Tracing mutations in an antibody Fv designed against an actinomycete ferredoxin

The target is a ferredoxin from Actinomycetes: MARWSLEVDRDTCVGSGMCVSIAPDHFRLDAGTAEPVDGSVDPDDAVLEAAESCPMEAILVRDAAGERLAPEL

The starting Fv pairs a heavy chain (HC) with a light chain (LC): VH: QVQLQQSGAELVKPGASVKLSCTPSGFTDDKYTIQWVKQRPEQGLEWIGRILPLKGSTKYDPKFQGKATITADTSSNTAYLQLSSLTSEDTAVYYCASNDLSRGSGLGLEYWGQGTTVTVSS VL: DIEMTQSPSSLGVSVGEKVTMSCKSSQNLLRDIDGRYVLAWYQQKPGQSPKLLIYWASTRASGVPDRFTGTGSGTDFTLTISSVKAEDLAVYYCQQNYGNRYTFGAGTKLELK

The predicted pose of the binder on its target:
């Protein structure tokens, strides 16, 4: 039951495609911006890597308690 | 036309600190990075780190952790590189560079400042 | 961290010759969904700032002459100058940018014989 929440700030996103390359099960491009396949995901390091690799840091990952997991401050 | 204007040359003593500036102009939005690159005399390019001014977040090459601090001031639209505990190994030209993430040449560093020479005198 | 290895360190050429230089990464460079590797090439002429030549391994930046060609995939990349001009005397650097971290190769210096 310890699922993570996954959000993409679509106004910030530039559609680099890095998140889809890194975590293809969790992100897709829609109209030139990234969006999560599902906003609630099982823990997966690929999701953290995608958030850390986004050029605009548009991906936010939180744990079940709402604490930020990625990107690191 | 995007331009990156860097501050002037610095002559500093060992053990001191120095703060270099980079002021971008000509970007059409706030979706760009400011990167810092070191080049010692007759040596190659070394990436120091970058700041994403929109978020204030930074990343550093591990070799520069503790040596370099990158900041940005939104009121002056200027990024800074502070170098601490200077030694002769810090004598170099320091470039700022940028990629425009909205219109860019991918993640390549399309825009470069003129460079700032720092000389650490013995 | 990803290491970038360039070879040769220097290369003597005559005007009009074809030149190739190599860049190798310590791991496969991640490509985006369009098949583009996160690999760039830069030219630095004496006394000047670096200039972006090639991005995504093979795409020429604006204003770069078509005699410059980037190729390669995975870990192995090549910059080719089909017919060297005197103005091409410079040091050439490759660079990767995975994970918002940039790594430069040590450079290949192009000199006249």
């Amino acid at each position: 039951m310890a699922r993570w929440s996954l959000e993409v700030d679509r106004d910030t996103c530039v559609g680099s495609g890095m998140c889809v390359s890194i975590a293809p099960d969790h992100f897709r491009l829609d109209a030139g911006t990234a969006e999560p396949v599902d906003g609630s995901v099982d823990p997966d390091d690929a999701v953290l890597e995608a958030a850390e690799s986004c050029p605009m840091e548009a991906i936010l990952v939180r744990d079940a308690a709402g604490e930020r997991l990625a990107p690191e401050l | 036309q995007v331009q990156l204007q860097q501050s002037g040359a610095e002559l500093v003593k060992p053990g001191a600190s120095v703060k270099l500036s980079c002021t971008p102009s000509g970007f059409t939005d706030d979706k760009y990075t400011i990167q810092w690159v070191k080049q010692r005399p007759e040596q190659g390019l070394e990436w120091i780190g970058r700041i994403l001014p929109l978020k204030g977040s930074t990343k550093y090459d591990p070799k520069f952790q503790g040596k370099a601090t990158i900041t940005a001031d939104t009121s002056s639209n200027t990024a800074y590189l502070q170098l601490s505990s200077l030694t002769s190994e810090d004598t170099a030209v320091y470039y700022c560079a940028s990629n425009d993430l909205s219109r860019g040449s991918g993640l390549g560093l399309e825009y470069w400042g003129q460079g700032t020479t720092v000389t650490v005198s013995s | 961290d990803i290491e970038m290895t360039q070879s040769p360190s220097s290369l003597g050429v005559s005007v009009g010759e074809k030149v190739t230089m190599s860049c190798k990464s310590s791991q496969n460079l991640l490509r985006d969904i369009d098949g583009r590797y996160v690999l760039a090439w830069y030219q630095q002429k004496p006394g000047q700032s670096p200039k972006l030549l090639i991005y995504w391994a093979s795409t020429r930046a604006s204003g770069v002459p078509d005699r410059f060609t980037g190729t390669g995939s995975g870990t192995d990349f090549t910059l080719t100058i089909s017919s060297v001009k005197a103005e091409d005397l410079a040091v050439y650097y490759c660079q990767q940018n995975y994970g918002n971290r940039y790594t430069f190769g040590a450079g290949t210096k192009l000199e006249l014989k």

Numbering runs sequentially along each chain, without an antibody scheme. The site on the ferredoxin has two hydrophobic patches: Val14, Pro55 and Met56, in loops facing the HC, and Val20, Met18 and Ile22, in a helix facing the LC. Around them lie the target's acidic Asp9, Asp11, Glu49, Glu52 and Glu57.

All structures and outcomes here are computed predictions, with nothing measured in a lab. Each variant is built on and compared with the template, the best design so far, and replaces it only if it does better.

1. HC Lys31 to Arg, in CDR-H1, is examined for binding, and the prediction is a loss relative to the template. The lysine hydrogen-bonds to the backbone of target Asp11 and lies against Thr12 and Met56. Arginine keeps the charge but has a broader tip. The variant cannot be placed reliably on the target, so its contacts offer no explanation.

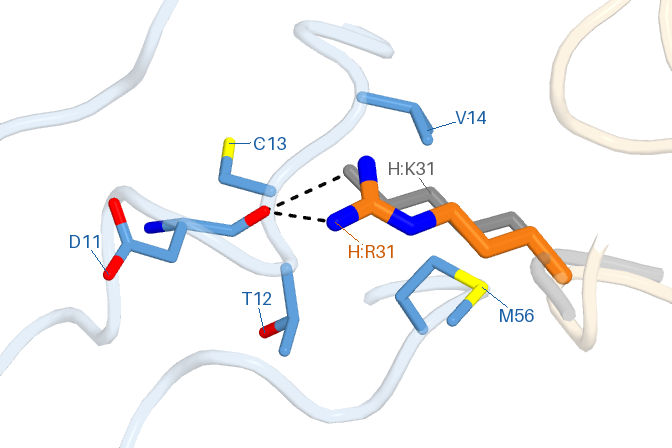
HC Lys31 to Arg, with the old side chain gray, the new one orange, and target Asp11, Thr12, Cys13, Val14 and Met56 blue. Here and below, any dashes link polar atoms that lie close in one sampled model; some don't hold up in repeat predictions, and the text doesn't count them.

2. On this prediction, LC Tyr98 to Arg, in CDR-L3, would make binding weaker. The tyrosine rests on target Met18 and Ile22 and hydrogen-bonds to Glu49. Arginine could in principle pair with that glutamate, but no dependable complex emerges, and a need for the aromatic ring is only a possibility.

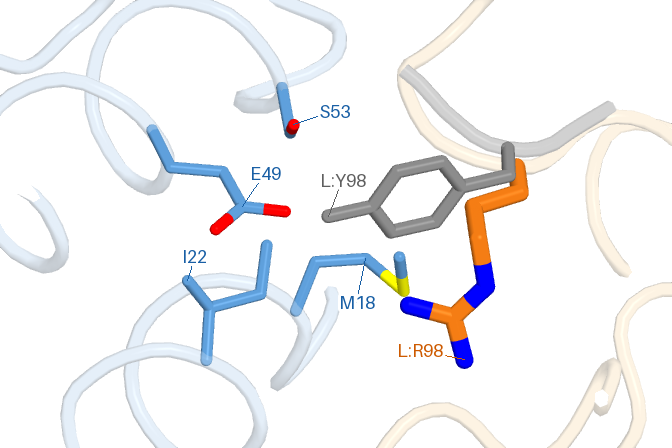
LC Tyr98 to Arg, laid onto the template's pose, with target Met18, Ile22, Glu49 and Ser53.

3. The LC Asp34 to Leu variant outperforms the template in predicted binding. Neither residue at this CDR-L1 position holds a steady target contact, though HC Lys31 gains packing against target Val14. Shedding a negative charge may help against an acidic target, but the contacts give no direct explanation. This variant becomes the template.

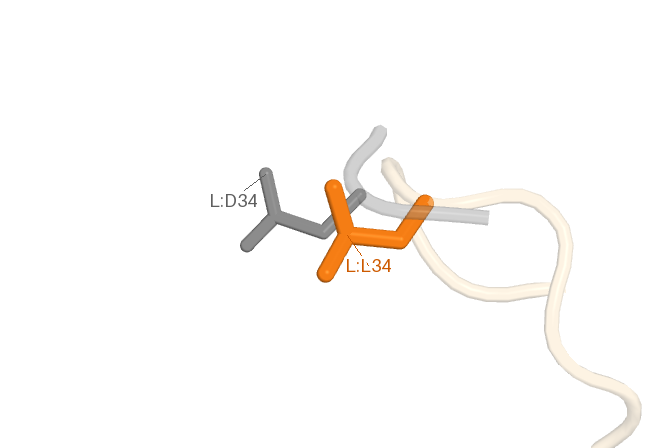
LC Asp34 to Leu, with no target residue close enough to draw.

4. For HC Ser102 to Gly, in CDR-H3, the binding prediction is parity with the template. Serine only grazes target Val14, and glycine does the same, suggesting that the hydroxyl adds little. The template keeps serine.

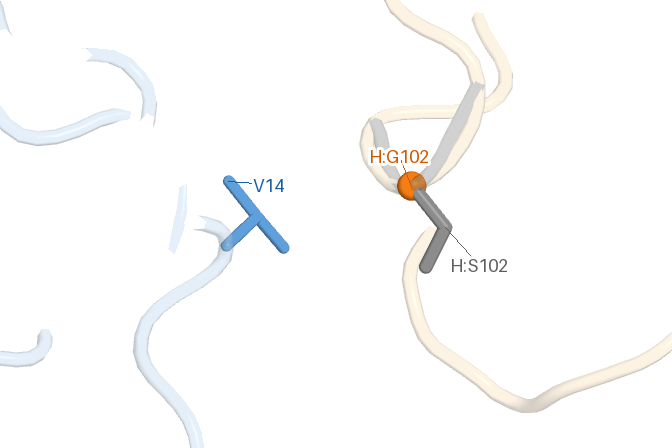
HC Ser102 to Gly beside target Val14.

5. LC Asp32 to Leu, in CDR-L1, is expected to weaken binding. Aspartate brushes target Met18 and Ser21, whereas leucine brushes only Ser21, and the neighbouring LC Ile33 loses its contact with target Val20. The aspartate may help shape the loop, so removing an acid is no general recipe.

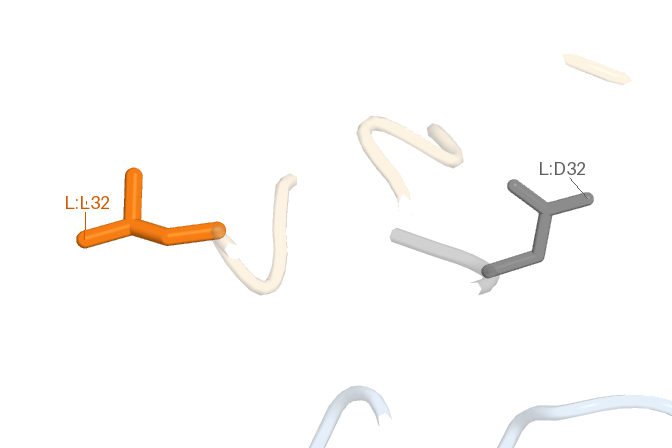
LC Asp32 to Leu, with the old binder laid onto the new pose and no target residue near enough to draw.

6. The LC Tyr98 to Leu variant falls far below the template in modelled binding. In the current template, tyrosine both hydrogen-bonds to and leans on target Glu49, while leucine makes no lasting contact. LC Leu30 also loses target Met18 and Ile22. A new salt bridge from LC Arg31 to target Glu49 and new contacts from LC Ile33 to target Ser21 do not compensate. Taken with the arginine variant, this suggests that the position favors a ring carrying a polar tip.

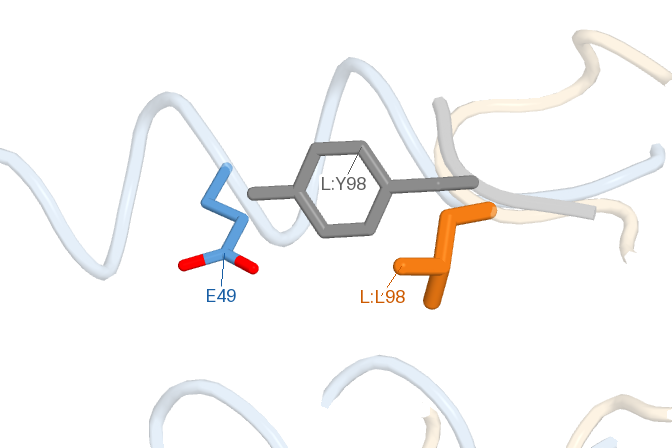
LC Tyr98 to Leu beside target Glu49.

7. Examined for binding, HC Ser57 to Glu, in CDR-H2, gives a large predicted loss. Serine hydrogen-bonds to target Glu57, and the mutation presses a second negative charge against that residue. Repulsion probably outweighs both the new glutamate's salt bridge to target Arg68 and an added hydrogen bond from HC Lys55 to the target Glu57 backbone.

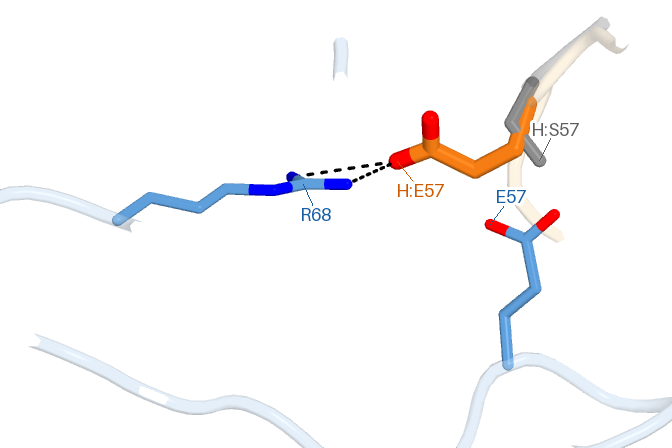
HC Ser57 to Glu with target Glu57 and Arg68.

8. By the computation, HC Tyr32 to Arg, in CDR-H1, would leave binding about the same. Tyrosine has no consistent target contact, and arginine just reaches target Met56. The added positive charge finds no acidic partner, which may be why it brings nothing. Tyrosine stays.

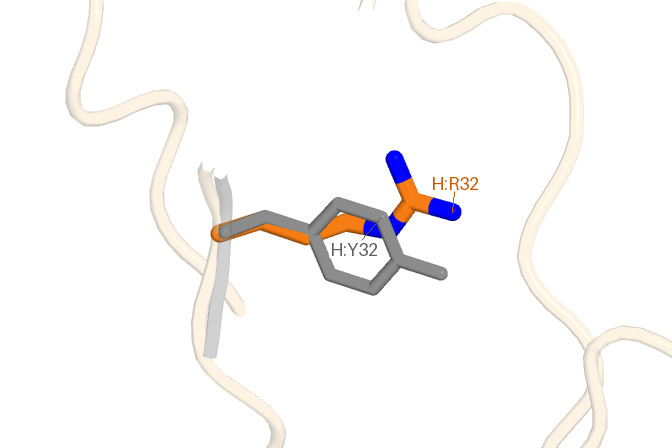
HC Tyr32 to Arg, with no target residue within drawing range.

9. The HC Lys55 to His variant, in CDR-H2, underperforms the template in predicted binding. Lysine forms a salt bridge with target Asp9, which histidine trades for a hydrogen bond to the target Met56 backbone. Being shorter and mostly uncharged, histidine seems a poor substitute at this acidic edge.

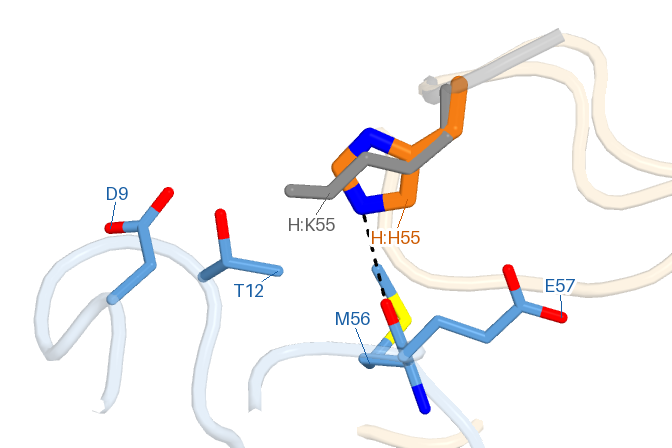
HC Lys55 to His with target Asp9, Thr12, Met56 and Glu57.

10. When binding is computed for HC Lys31 to Ser, the result is a loss. Serine still touches target Met56 but gives up the hydrogen bond to the Asp11 backbone and the packing against Thr12 and Val14. Lysine appears to do two jobs, laying its carbon chain along the surface and donating a hydrogen bond, and serine is probably too short to match it.

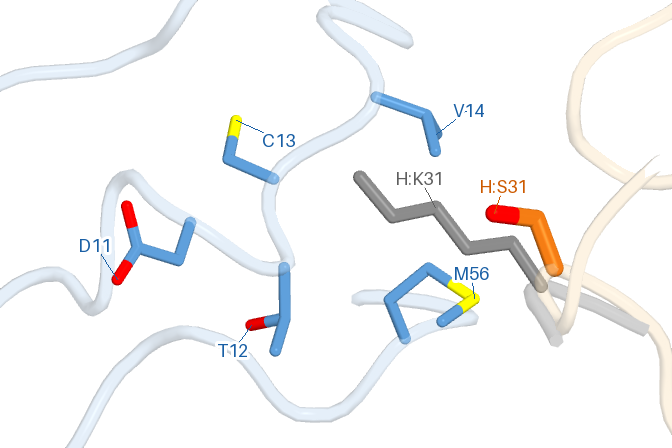
HC Lys31 to Ser with target Asp11, Thr12, Val14 and Met56.

11. HC Asp30 to Val, in CDR-H1, is predicted to make no real difference to binding. Aspartate skims target Met56 and valine has no stable contact, as fits a peripheral position. The mutation is not carried forward.

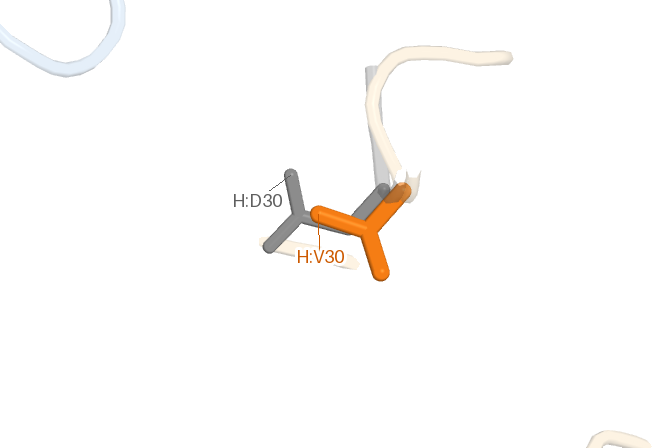
HC Asp30 to Val, with no target residue close enough to show.

12. The HC Ser57 to Asp variant trails the template in computed binding. Aspartate lies against target Glu57 and Leu73, and HC Lys55 again gains a hydrogen bond to the target Glu57 backbone. But serine's own hydrogen bond gives way to two neighbouring negative charges. Both acids lose here, the shorter one less severely, which points to charge as the shared problem.

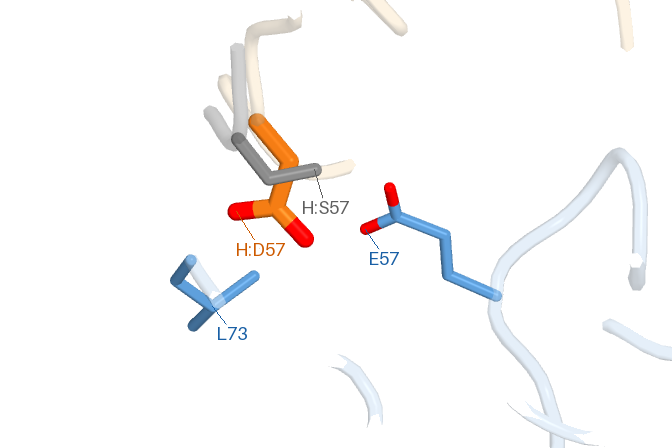
HC Ser57 to Asp with target Glu57 and Leu73.

13. Binding is examined for HC Leu107 to Phe, in CDR-H3, and the prediction is a gain over the template. Leucine contacts only target Pro55, while phenylalanine keeps that contact and also reaches Met18. The larger, flat ring spans the two hydrophobic patches, plausibly burying more nonpolar surface. It joins LC Leu34 in the template.

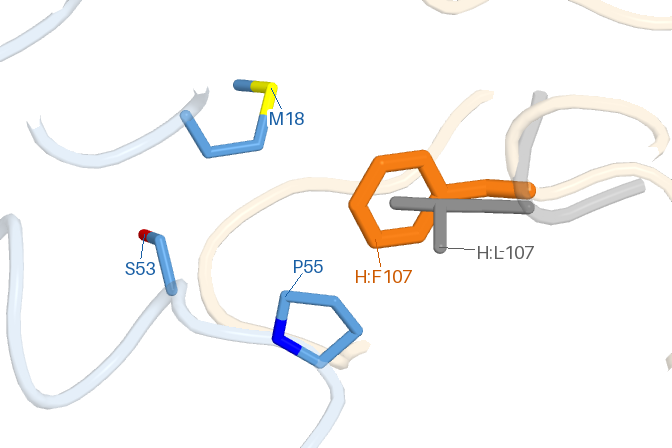
HC Leu107 to Phe with target Met18, Ser53 and Pro55.

14. Tried on this newer template, HC Lys31 to Arg is predicted to make binding weaker. This time the contacts can be read: arginine keeps all of lysine's partners, but HC Leu101 comes away from target Val14. The bulkier tip may disturb nearby packing, a reason to look beyond the mutated residue.

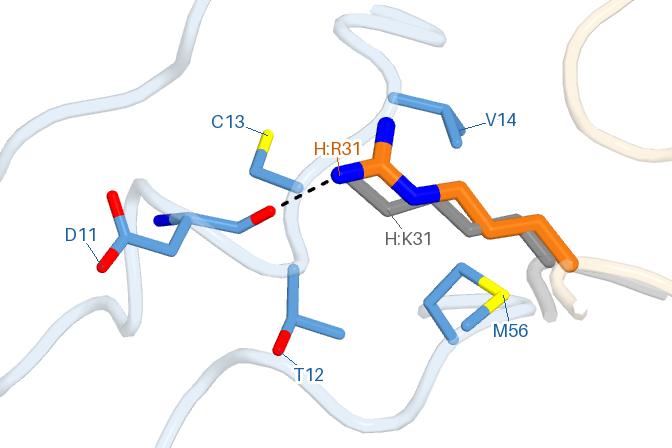
HC Lys31 to Arg with target Asp11, Thr12, Val14 and Met56.

15. The HC Arg50 to Ile variant, in CDR-H2, greatly underperforms the template in predicted binding. Arginine forms a salt bridge with target Glu57, which a nonpolar side chain cannot do. The variant has no trustworthy docked structure, so that bridge is a likely but unconfirmed cause of the drop.

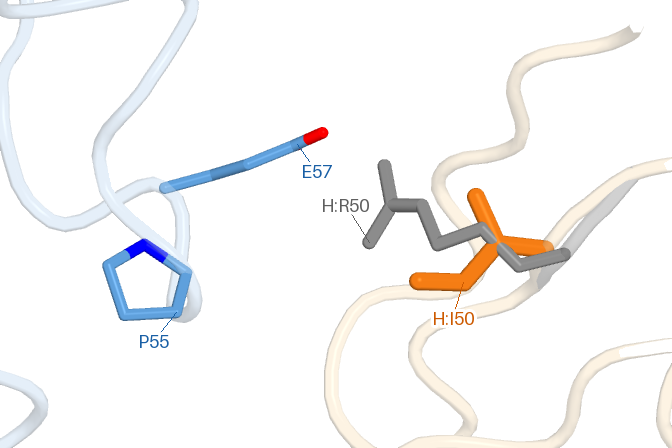
HC Arg50 to Ile, laid onto the template's pose, with target Pro55 and Glu57.

16. For LC Arg31 to Lys, in CDR-L1, modelled binding shows a gain. Both residues are positive, and both hydrogen-bond to target Ser21 through their own backbone, so the contacts do not account for the improvement. LC Lys31 enters the template.

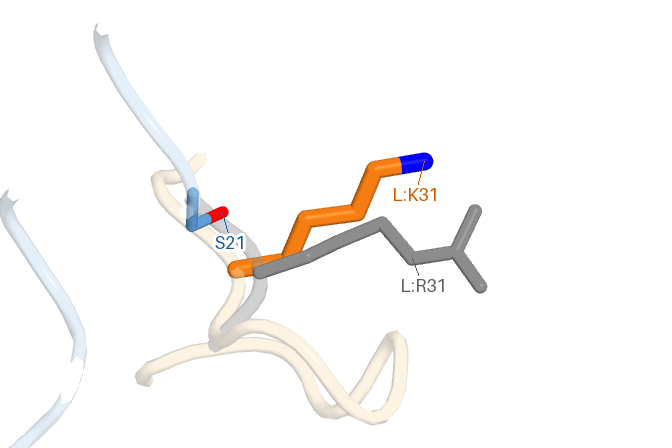
LC Arg31 to Lys beside target Ser21.

17. On this prediction, HC Leu52 to Lys, in CDR-H2, would make binding much weaker. Leucine sits against target Met56 and Glu57. Lysine keeps only Met56 and forms no salt bridge with the glutamate, while HC Lys55 picks up target Thr12. The likely cost is an unpaired charge where a branched hydrophobic group fitted well.

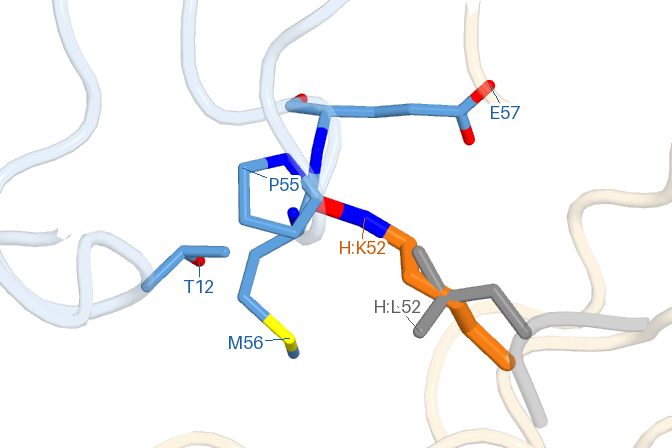
HC Leu52 to Lys with target Thr12, Pro55, Met56 and Glu57.

18. The LC Asn100 to Tyr variant, in CDR-L3, lags far behind the template in predicted binding. Asparagine hydrogen-bonds to the backbone of target Glu52 and Cys54, whereas tyrosine rests on Pro55 instead. Such bonds demand precise geometry, and ring packing apparently cannot replace what the small amide provides.

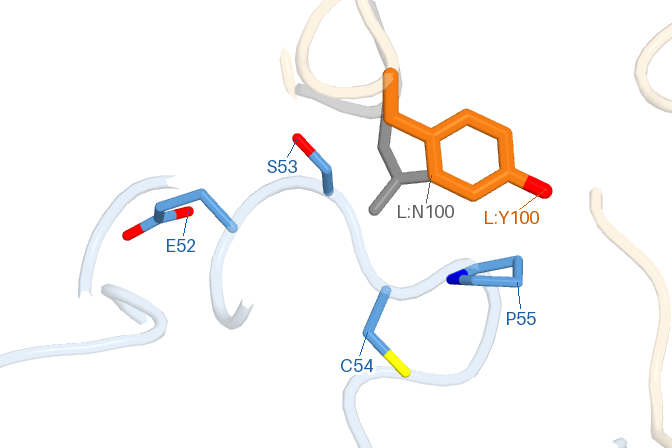
LC Asn100 to Tyr with target Glu52, Ser53, Cys54 and Pro55.

The best design carries LC Asp34 to Leu, HC Leu107 to Phe and LC Arg31 to Lys. Its interface is modelled with confidence, and its predicted binding is far better than that of the starting Fv.

Its sequence is: VH: QVQLQQSGAELVKPGASVKLSCTPSGFTDDKYTIQWVKQRPEQGLEWIGRILPLKGSTKYDPKFQGKATITADTSSNTAYLQLSSLTSEDTAVYYCASNDLSRGSGFGLEYWGQGTTVTVSS VL: DIEMTQSPSSLGVSVGEKVTMSCKSSQNLLKDILGRYVLAWYQQKPGQSPKLLIYWASTRASGVPDRFTGTGSGTDFTLTISSVKAEDLAVYYCQQNYGNRYTFGAGTKLELK

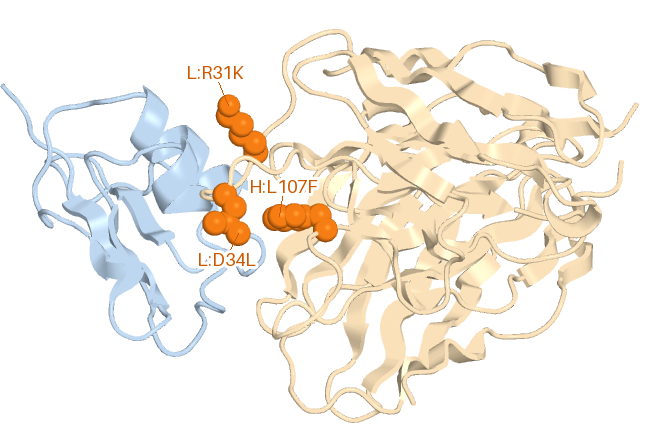
The whole final complex, with the target pale blue, the binder pale orange and the side chains that differ from the start as orange spheres.

Against this ferredoxin, the predictions favor a hydrophobic core ringed by well-placed polar groups. HC Leu52 and Leu101 cover the target's loop patch, LC Leu30, Ile33 and Val38 cover its helix, and an aromatic ring at HC 107 links the two. Around that core, the favored residues are HC Arg50 and a small, neutral HC Ser57 at target Glu57, HC Lys55 toward target Asp9, LC Tyr98 at target Glu49, and LC Asn100 on the backbone of target Glu52 and Cys54. Lysine does best of the residues tried at both HC 31 and LC 31. Leucine is preferred at LC 34 and aspartate at LC 32, although they have little direct contact with the target.

The predictions argue against acids at HC 57, lysine in the hydrophobic seat at HC 52, and trading the interface's salt bridges or hydrogen bonds for nonpolar bulk. They are indifferent to the mutations tried at HC 30, 32 and 102, on the fringe of the site.